Scientist: The target is a DUF1450 domain-containing protein from Thermococcus: MEAKVCKFCAGERLDEVVNVLREAGYEVSVEGCIGLCAKYDCGRINVIAGEAEISASGMEELITHLKAMGVGR

The starting binder is an antibody Fv: VH: QVQLVQSGAEVKKPGASVKVSCKASGYNFASGFMHWVRQAPGQGLEWMGWILPKYDFTNYAQKVQGRVTMTADTSTSTAYMDLRSLRSDDTAVYYCARFRYSSEDHVWGQGTTVTVSS VL: DIVMTQTPLSLSVTPGQPASISCKSSQSLLDSYGINLLYWYLQKPGQPPQLLIYEASNRASGVPDRFSGSGSGTDFTLKISRVEAEDVGIYYCMQRLGLPRTFGQGTKVEIK

Predicted starting complex, target first:
């Protein structure tokens, strides 16, 4: 239901990430630190979607993760 | 400025398929979600799904899951909705629509009437 | 699915009189930013729906100020302070918080 997006990790991609997650049905929270860049580099899109941790190199990989979780059936 | 122009009316028999087109102009088609909504005669609006053209990323309403395919051609800025195994209760006006999350920029196509009768 | 319930389903109004339409959602439409993801559309006879109110209370461009939206969470209201002949049609609420996107049943507004 909820998704948390690291704004510093997403960078210029932030608006696209937020839009995709919202259209996928998540309540999106944009935050400064979500604890993922210590585990996954800050140069990636780092998102907590529900209880799932997603780290993606770009939008295509993010969408692949969302599809695997049953989003976009 | 944003415009959505749909293909013409269709008459089909049960069991056939229909493919409705929606040509978009006035915005970045590839990066925008395109929604499909239908309205049976004398009934309310029913959301069918969306596509994000750039990534071929789709989501379908459960009621039409398995019978619908939504596609897009970014070179012509045209979205398509293909509904298969038609039944009489698929008779409706089919709309493409653009919904923006935090904006008043909501635009609907003119509608495409699909009539399914034996 | 988020169920959207409109009342009344039909409304017959004397020109110049007010009208009020309720929309109730089965769960809160308030997002984490404090924005209600609730939208009002008018479908005039023979036309596609057109946006009247976005995010519960903001009038879309070109919508007369006799239209106003209010409410938060699960309870929303569309008001028309003075109904005019051009306001005839079916009014729908829609939610964008969840999938599937869902609409209310519609409220048909007619002139007496």
């Amino acid at each position: 239901m909820e998704a948390k997006v690291c704004k510093f990790c997403a960078g210029e991609r932030l608006d696209e990430v937020v839009n995709v997650l919202r259209e996928a049905g998540y309540e999106v929270s944009v935050e400064g630190c979500i604890g993922l860049c210590a585990k996954y580099d800050c140069g990636r899109i780092n998102v907590i979607a529900g209880e799932a941790e997603i780290s993606a190199s770009g939008m295509e990989e993010l969408i692949t993760h969302l599809k695997a979780m049953g989003v976009g059936r | 400025q944003v415009q959505l122009v749909q293909s013409g009316a269709e008459v089909k028999k049960p069991g056939a398929s229909v493919k409705v087109s929606c040509k978009a102009s006035g915005y970045n088609f590839a990066s925008g979600f395109m929604h499909w909504v239908r309205q049976a005669p004398g009934q309310g609006l029913e959301w069918m799904g969306w596509i994000l053209p750039k990534y071929d990323f789709t989501n379908y309403a459960q009621k039409v899951q398995g019978r619908v395919t939504m596609t897009a051609d970014t070179s012509t800025s045209t979205a398509y909705m293909d509904l298969r195994s038609l039944r009489s209760d698929d008779t409706a006006v089919y709309y493409c629509a653009r919904f923006r999350y935090s904006s008043e920029d909501h635009v609907w196509g003119q509608g495409t009437t699909v009539t399914v009768s034996s | 699915d988020i169920v959207m319930t409109q009342t009344p389903l039909s409304l017959s109004v004397t020109p110049g009189q007010p009208a009020s339409i309720s929309c109730k959602s089965s769960q809160s439409l308030l997002d984490s930013y404090g924005i209600n993801l609730l939208y009002w559309y008018l479908q005039k006879p023979g036309q596609p729906p057109q946006l009247l109110i976005y995010e519960a209370s903001n009038r879309a461009s070109g919508v007369p100020d006799r239209f106003s939206g209010s409410g938060s969470g699960t309870d929303f209201t569309l008001k028309i302070s003075r109904v005019e002949a051009e306001d005839v049609g079916i009014y729908y609420c829609m939610q964008r918080l969840g999938l599937p996107r869902t609409f209310g049943q519609g409220t048909k507004v007619e002139i007496k």

Where do they meet?

Colleague: All structures and outcomes here come from a prediction model, without measurement, and numbering is sequential along each chain. The site centres on a target helix, where Glu23 is surrounded by heavy-chain Phe33, His35 and Trp50 and light-chain Arg96 and Arg101. Heavy-chain Tyr55 and Phe57 cover a second helix around target Ile63, while light-chain Ser32 and Tyr33 reach the target strand bearing Val28 and Val30.

Scientist: Does light-chain L99V raise, lower or preserve binding?

Colleague: It raises predicted binding, and this design becomes the incumbent. In CDR-L3, leucine rests against target Ala24, whereas valine only grazes Glu23, Ala24 and Gly25. A smaller nonpolar group may fit this helix end more easily.

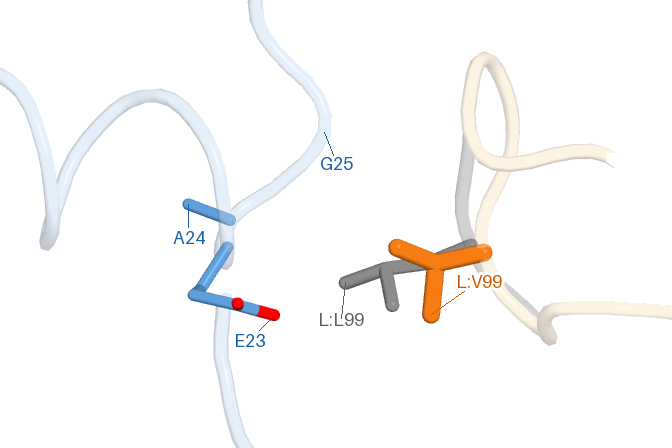
Light-chain L99V, with the old side chain gray, the new one orange, and target Glu23, Ala24 and Gly25 blue. Each close-up shows one of several predicted models, with close polar atoms joined by dashes; the text counts only contacts that most of the models share.

Scientist: Would it bind better or worse after heavy-chain F33N with light-chain Y33T?

Colleague: Far worse, the model suggests. Heavy-chain Phe33 covers target Asn19, Val20 and Glu23, and light-chain Tyr33 skims the strand. With both rings gone, no reliable complex emerges, and neither replacement can be singled out.

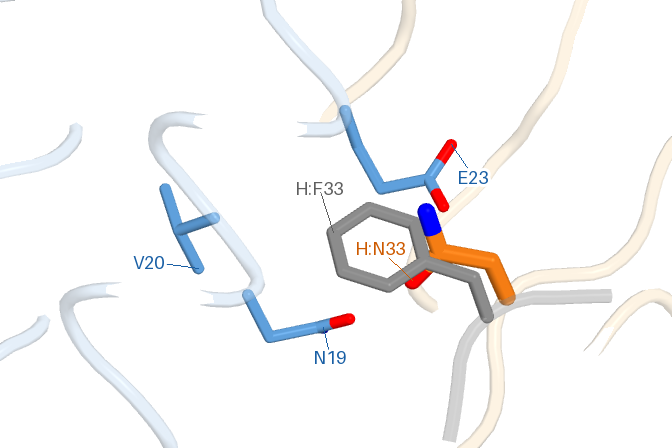
Heavy-chain F33N beside target Asn19, Val20 and Glu23.

Scientist: How does binding shift, if at all, with heavy-chain N59H and light-chain V99Q?

Colleague: Sharply downward in the prediction. Heavy-chain Asn59 lies against target Gly72, and light-chain Val99 near Gly25. Larger side chains might crowd the backbone there, but the new placement is too uncertain to tell.

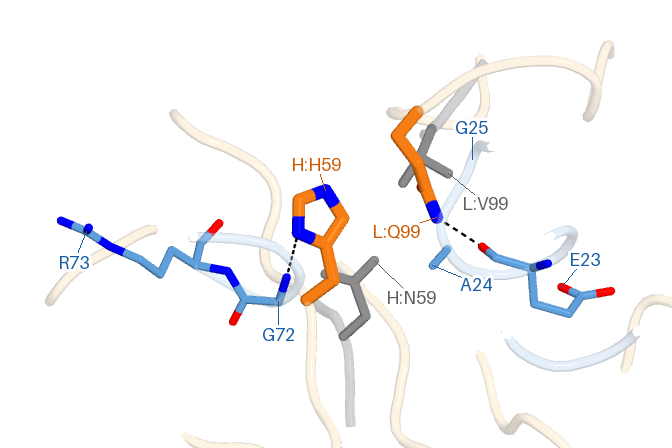
Light-chain V99Q and heavy-chain N59H with target Glu23 to Gly25, Gly72 and Arg73.

Scientist: What does heavy-chain H35K do to binding?

Colleague: It lowers predicted binding. This CDR-H1 histidine hydrogen-bonds to target Glu23, and lysine makes a salt bridge instead. Enclosing a flexible, charged side chain may cost more than the pairing returns.

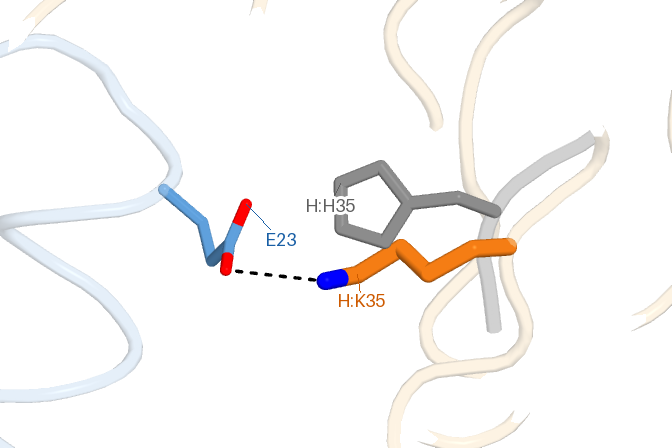
Heavy-chain H35K beside target Glu23.

Scientist: Better or worse after heavy-chain S102T?

Colleague: Neither, it is expected to be similar, so the incumbent stays. Serine and threonine both just brush target Arg22 from CDR-H3, apparently leaving the added methyl little to do.

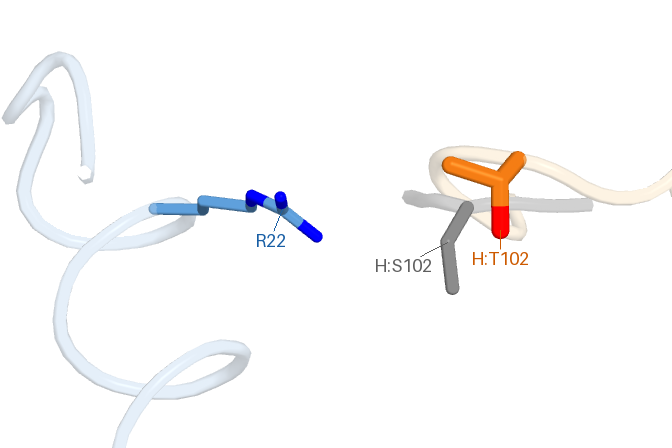
Heavy-chain S102T near target Arg22.

Scientist: Does binding shift with heavy-chain E104D?

Colleague: It shifts upward in the model, giving a new incumbent. Neither acid keeps contact with the target. Hydrogen bonds appear from heavy-chain Asn59 and light-chain Arg101 to the target backbone at Gly72 and Arg22, respectively, so the effect may be indirect.

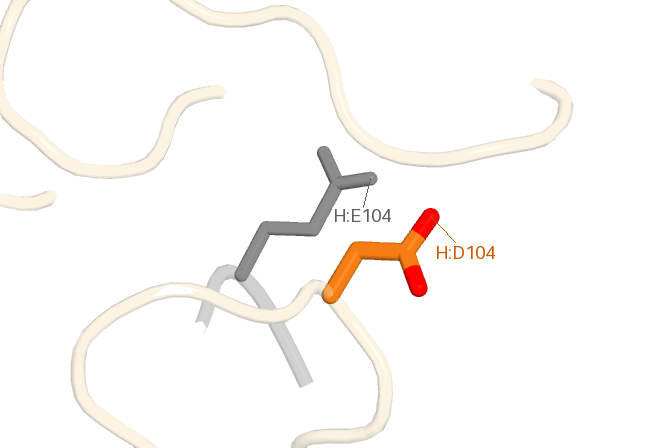
Heavy-chain E104D, with no target residue close enough to draw.

Scientist: Does light-chain D31E raise, lower or preserve binding?

Colleague: It preserves predicted binding and is not kept. In CDR-L1, aspartate hardly reaches target Arg22 and Glu27, while the longer glutamate lies against Glu27. Like charges may offset the added contact.

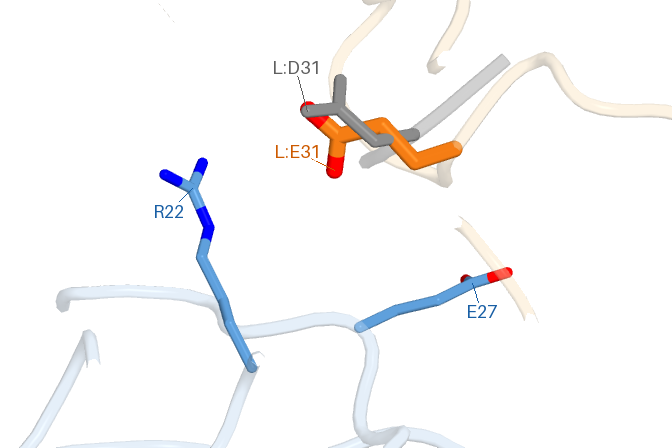
Light-chain D31E near target Arg22 and Glu27.

Scientist: Would heavy-chain F57L with light-chain L97R bind better or worse?

Colleague: Much worse, by prediction. In the incumbent, heavy-chain Phe57 nestles against target Ile63, Lys67 and Val71, and light-chain Leu97 against Glu27. The new design has no dependable placement, so lost packing is only a plausible cause.

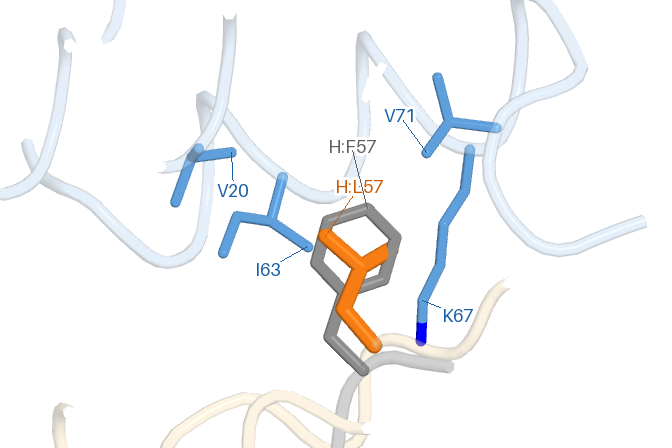
Heavy-chain F57L among target Val20, Ile63, Lys67 and Val71.

Scientist: How does binding move with heavy-chain Y55M and light-chain R101D?

Colleague: Downward, as modelled. Methionine keeps tyrosine's contact with target Glu60 and Ile63 but loses its hydrogen bond to Glu16. Aspartate turns arginine's salt bridge with target Glu23 into a meeting of negative charges. Either could hurt.

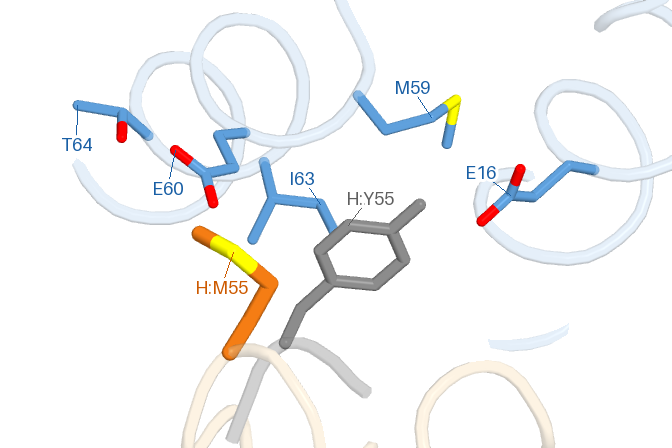
Heavy-chain Y55M with target Glu16, Met59, Glu60 and Ile63.

Scientist: What effect does light-chain V99H have?

Colleague: It lowers computed binding. The incumbent's valine now sits against target Gly25, while histidine only skims Ala24 and Gly25. The bulkier, more polar ring probably fits less snugly.

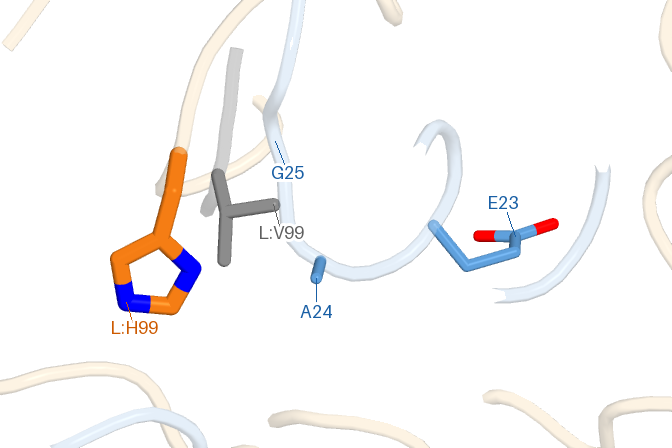
Light-chain V99H beside target Glu23, Ala24 and Gly25.

Scientist: And is light-chain V99T better or worse?

Colleague: Far worse in the model. Threonine trades valine's contact with target Gly25 for a hydrogen bond to the Glu23 backbone, while bonds elsewhere to target Arg22 and Gly72 disappear. Since the two side chains have similar shapes, polarity looks like the problem.

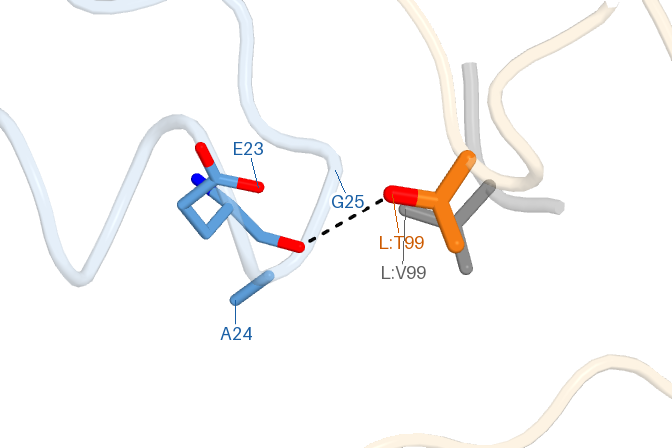
Light-chain V99T beside target Glu23, Ala24 and Gly25.

Scientist: How does binding shift with light-chain S32N and Y33F?

Colleague: Upward, by prediction, and both join the incumbent. Serine and tyrosine hydrogen-bond to the target backbone at Val28 and Val30. Asparagine instead bonds to target Glu2 and touches Val28 and Ser29, while phenylalanine settles among Val18, Arg22, Val28 and Val30. Those valines may suit a ring without a hydroxyl, though the credit cannot be divided.

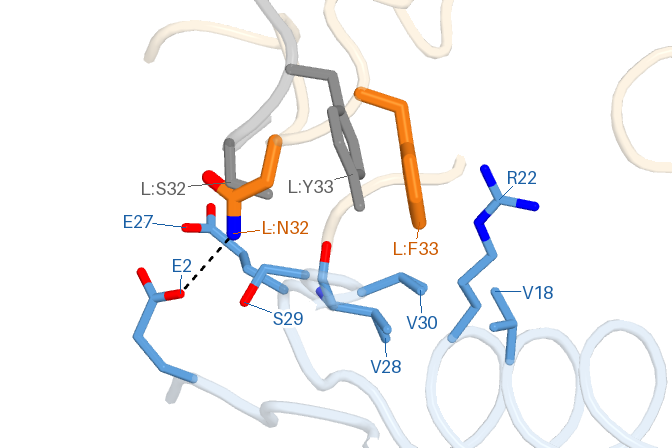
Light-chain S32N and Y33F with target Glu2, Val18, Arg22 and Glu27 to Val30.

Scientist: Do heavy-chain F57L and light-chain R96M raise, lower or preserve binding?

Colleague: They lower predicted binding greatly. Leucine still reaches phenylalanine's partners, target Ile63, Lys67 and Val71, but methionine forfeits arginine's salt bridge to Glu23. That lost charge pair is a likely contributor, though the missing ring may matter too.

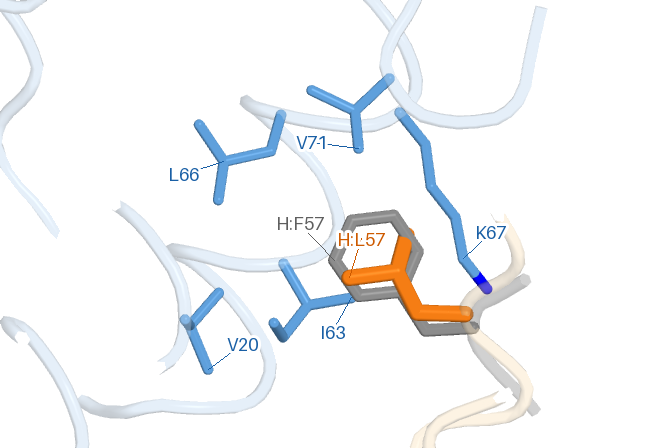
Heavy-chain F57L among target Val20, Ile63, Leu66, Lys67 and Val71.

Scientist: Better or worse with light-chain L97R alone?

Colleague: Worse, according to the model. Leucine leans on target Glu27, and arginine forms a salt bridge with it. Water competes for such charges, so the bridge may not repay the loss of leucine's packing.

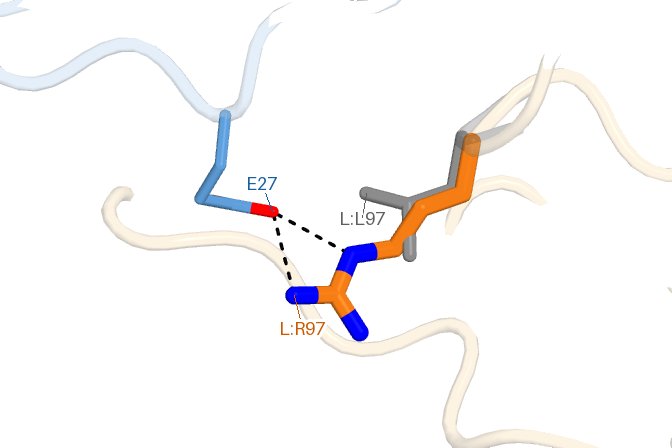
Light-chain L97R beside target Glu27.

Scientist: Is there any shift with heavy-chain F33L?

Colleague: A steep predicted drop. Phenylalanine spans target Asn19, Val20 and Glu23, and with leucine the binder cannot be placed reliably. Being nonpolar seems insufficient here; the helix probably needs a broad, flat ring against it.

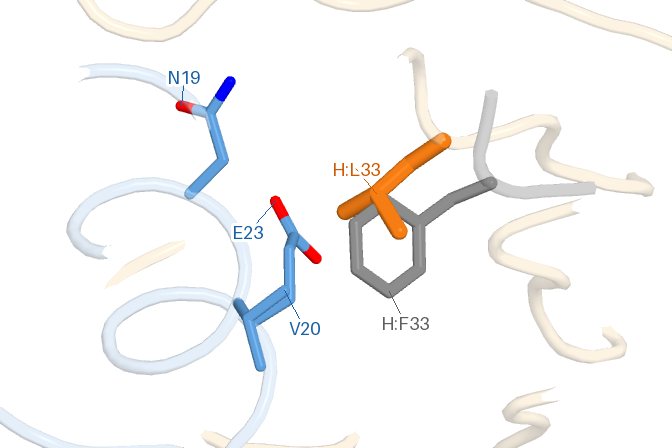
Heavy-chain F33L beside target Asn19, Val20 and Glu23.

Scientist: What do heavy-chain S102G and light-chain R101N do to binding?

Colleague: They raise modelled binding, making this design the incumbent. Neither serine nor glycine holds on to the target, and asparagine gives up arginine's salt bridge to target Glu23 and its bond to the Arg22 backbone. The contacts do not explain the gain.

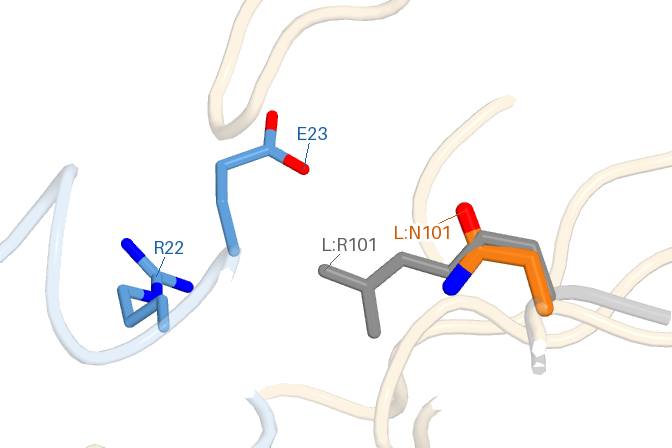
Light-chain R101N near target Arg22 and Glu23.

Scientist: Would it bind better or worse after heavy-chain Y101S?

Colleague: Far worse, as computed. This CDR-H3 tyrosine covers target Arg22 and Glu23 and hydrogen-bonds to the Arg22 backbone. Serine scarcely reaches Arg22, which also loses its salt bridge with light-chain Asp31. The ring may help hold that arginine in place.

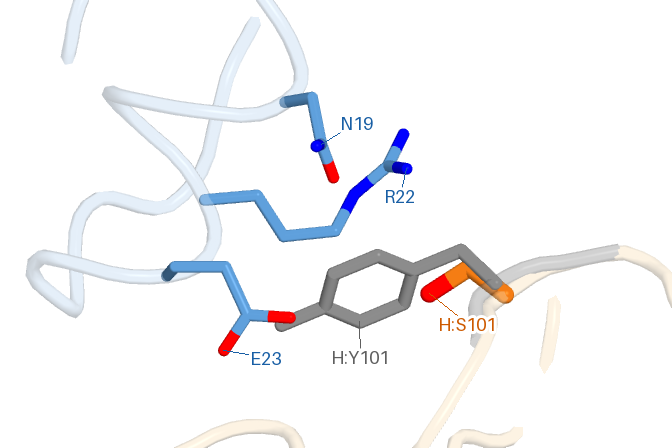
Heavy-chain Y101S with target Asn19, Arg22 and Glu23.

Scientist: How does binding shift with heavy-chain F57I?

Colleague: Strongly downward in the prediction. Isoleucine retains phenylalanine's contacts with target Ile63 and Lys67 but loses Val71 and Gly72. The CDR-H2 ring appears to bridge helix and loop in a way the branched side chain cannot.

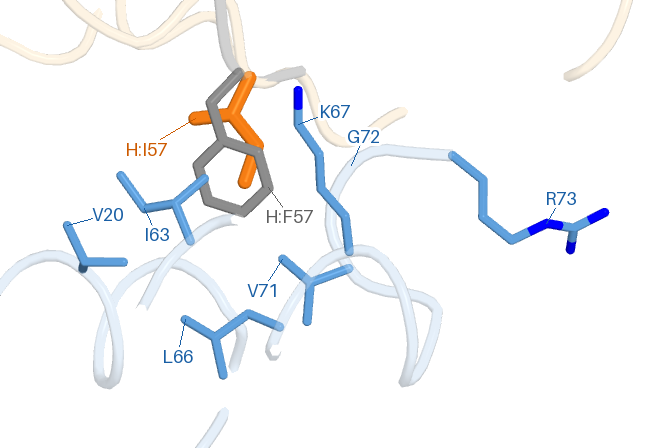
Heavy-chain F57I among target Ile63, Lys67, Val71 and Gly72.

Scientist: Which design ranks best overall?

Colleague: The one carrying heavy-chain S102G and E104D with light-chain S32N, Y33F, L99V and R101N. It has a confidently modelled interface and is predicted to bind far better than the start: VH: QVQLVQSGAEVKKPGASVKVSCKASGYNFASGFMHWVRQAPGQGLEWMGWILPKYDFTNYAQKVQGRVTMTADTSTSTAYMDLRSLRSDDTAVYYCARFRYGSDDHVWGQGTTVTVSS VL: DIVMTQTPLSLSVTPGQPASISCKSSQSLLDNFGINLLYWYLQKPGQPPQLLIYEASNRASGVPDRFSGSGSGTDFTLKISRVEAEDVGIYYCMQRLGVPNTFGQGTKVEIK

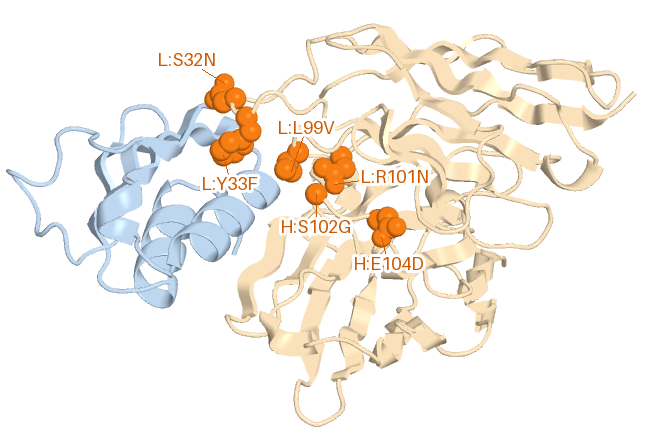
The final complex, with the target pale blue, the binder pale orange and side chains that differ from the start as orange spheres.

Scientist: So what does this target want from a binder?

Colleague: The predictions favor aromatic rings against its helices: heavy-chain Phe33 over target Val20 and Glu23, heavy-chain Tyr101 over Arg22, and heavy-chain Phe57 between Ile63 and Val71. They also favor heavy-chain His35 as a hydrogen-bond partner for target Glu23, light-chain Leu97 against Glu27, and a small nonpolar valine at light-chain position 99.

Support for heavy-chain Tyr55, the light-chain Arg96 salt bridge, and light-chain Asn32 and Phe33 along the strand comes from paired replacements, so it is less certain. The same holds for heavy-chain Gly102 and light-chain Asn101, which, like the favored heavy-chain Asp104, make no lasting target contact.

The models argue against shrinking the heavy-chain rings, putting polar groups at light-chain position 99 and, probably, placing an acid beside target Glu23. Nor does a target acid always call for a positive partner: both replacements that form a new salt bridge of their own lower predicted binding.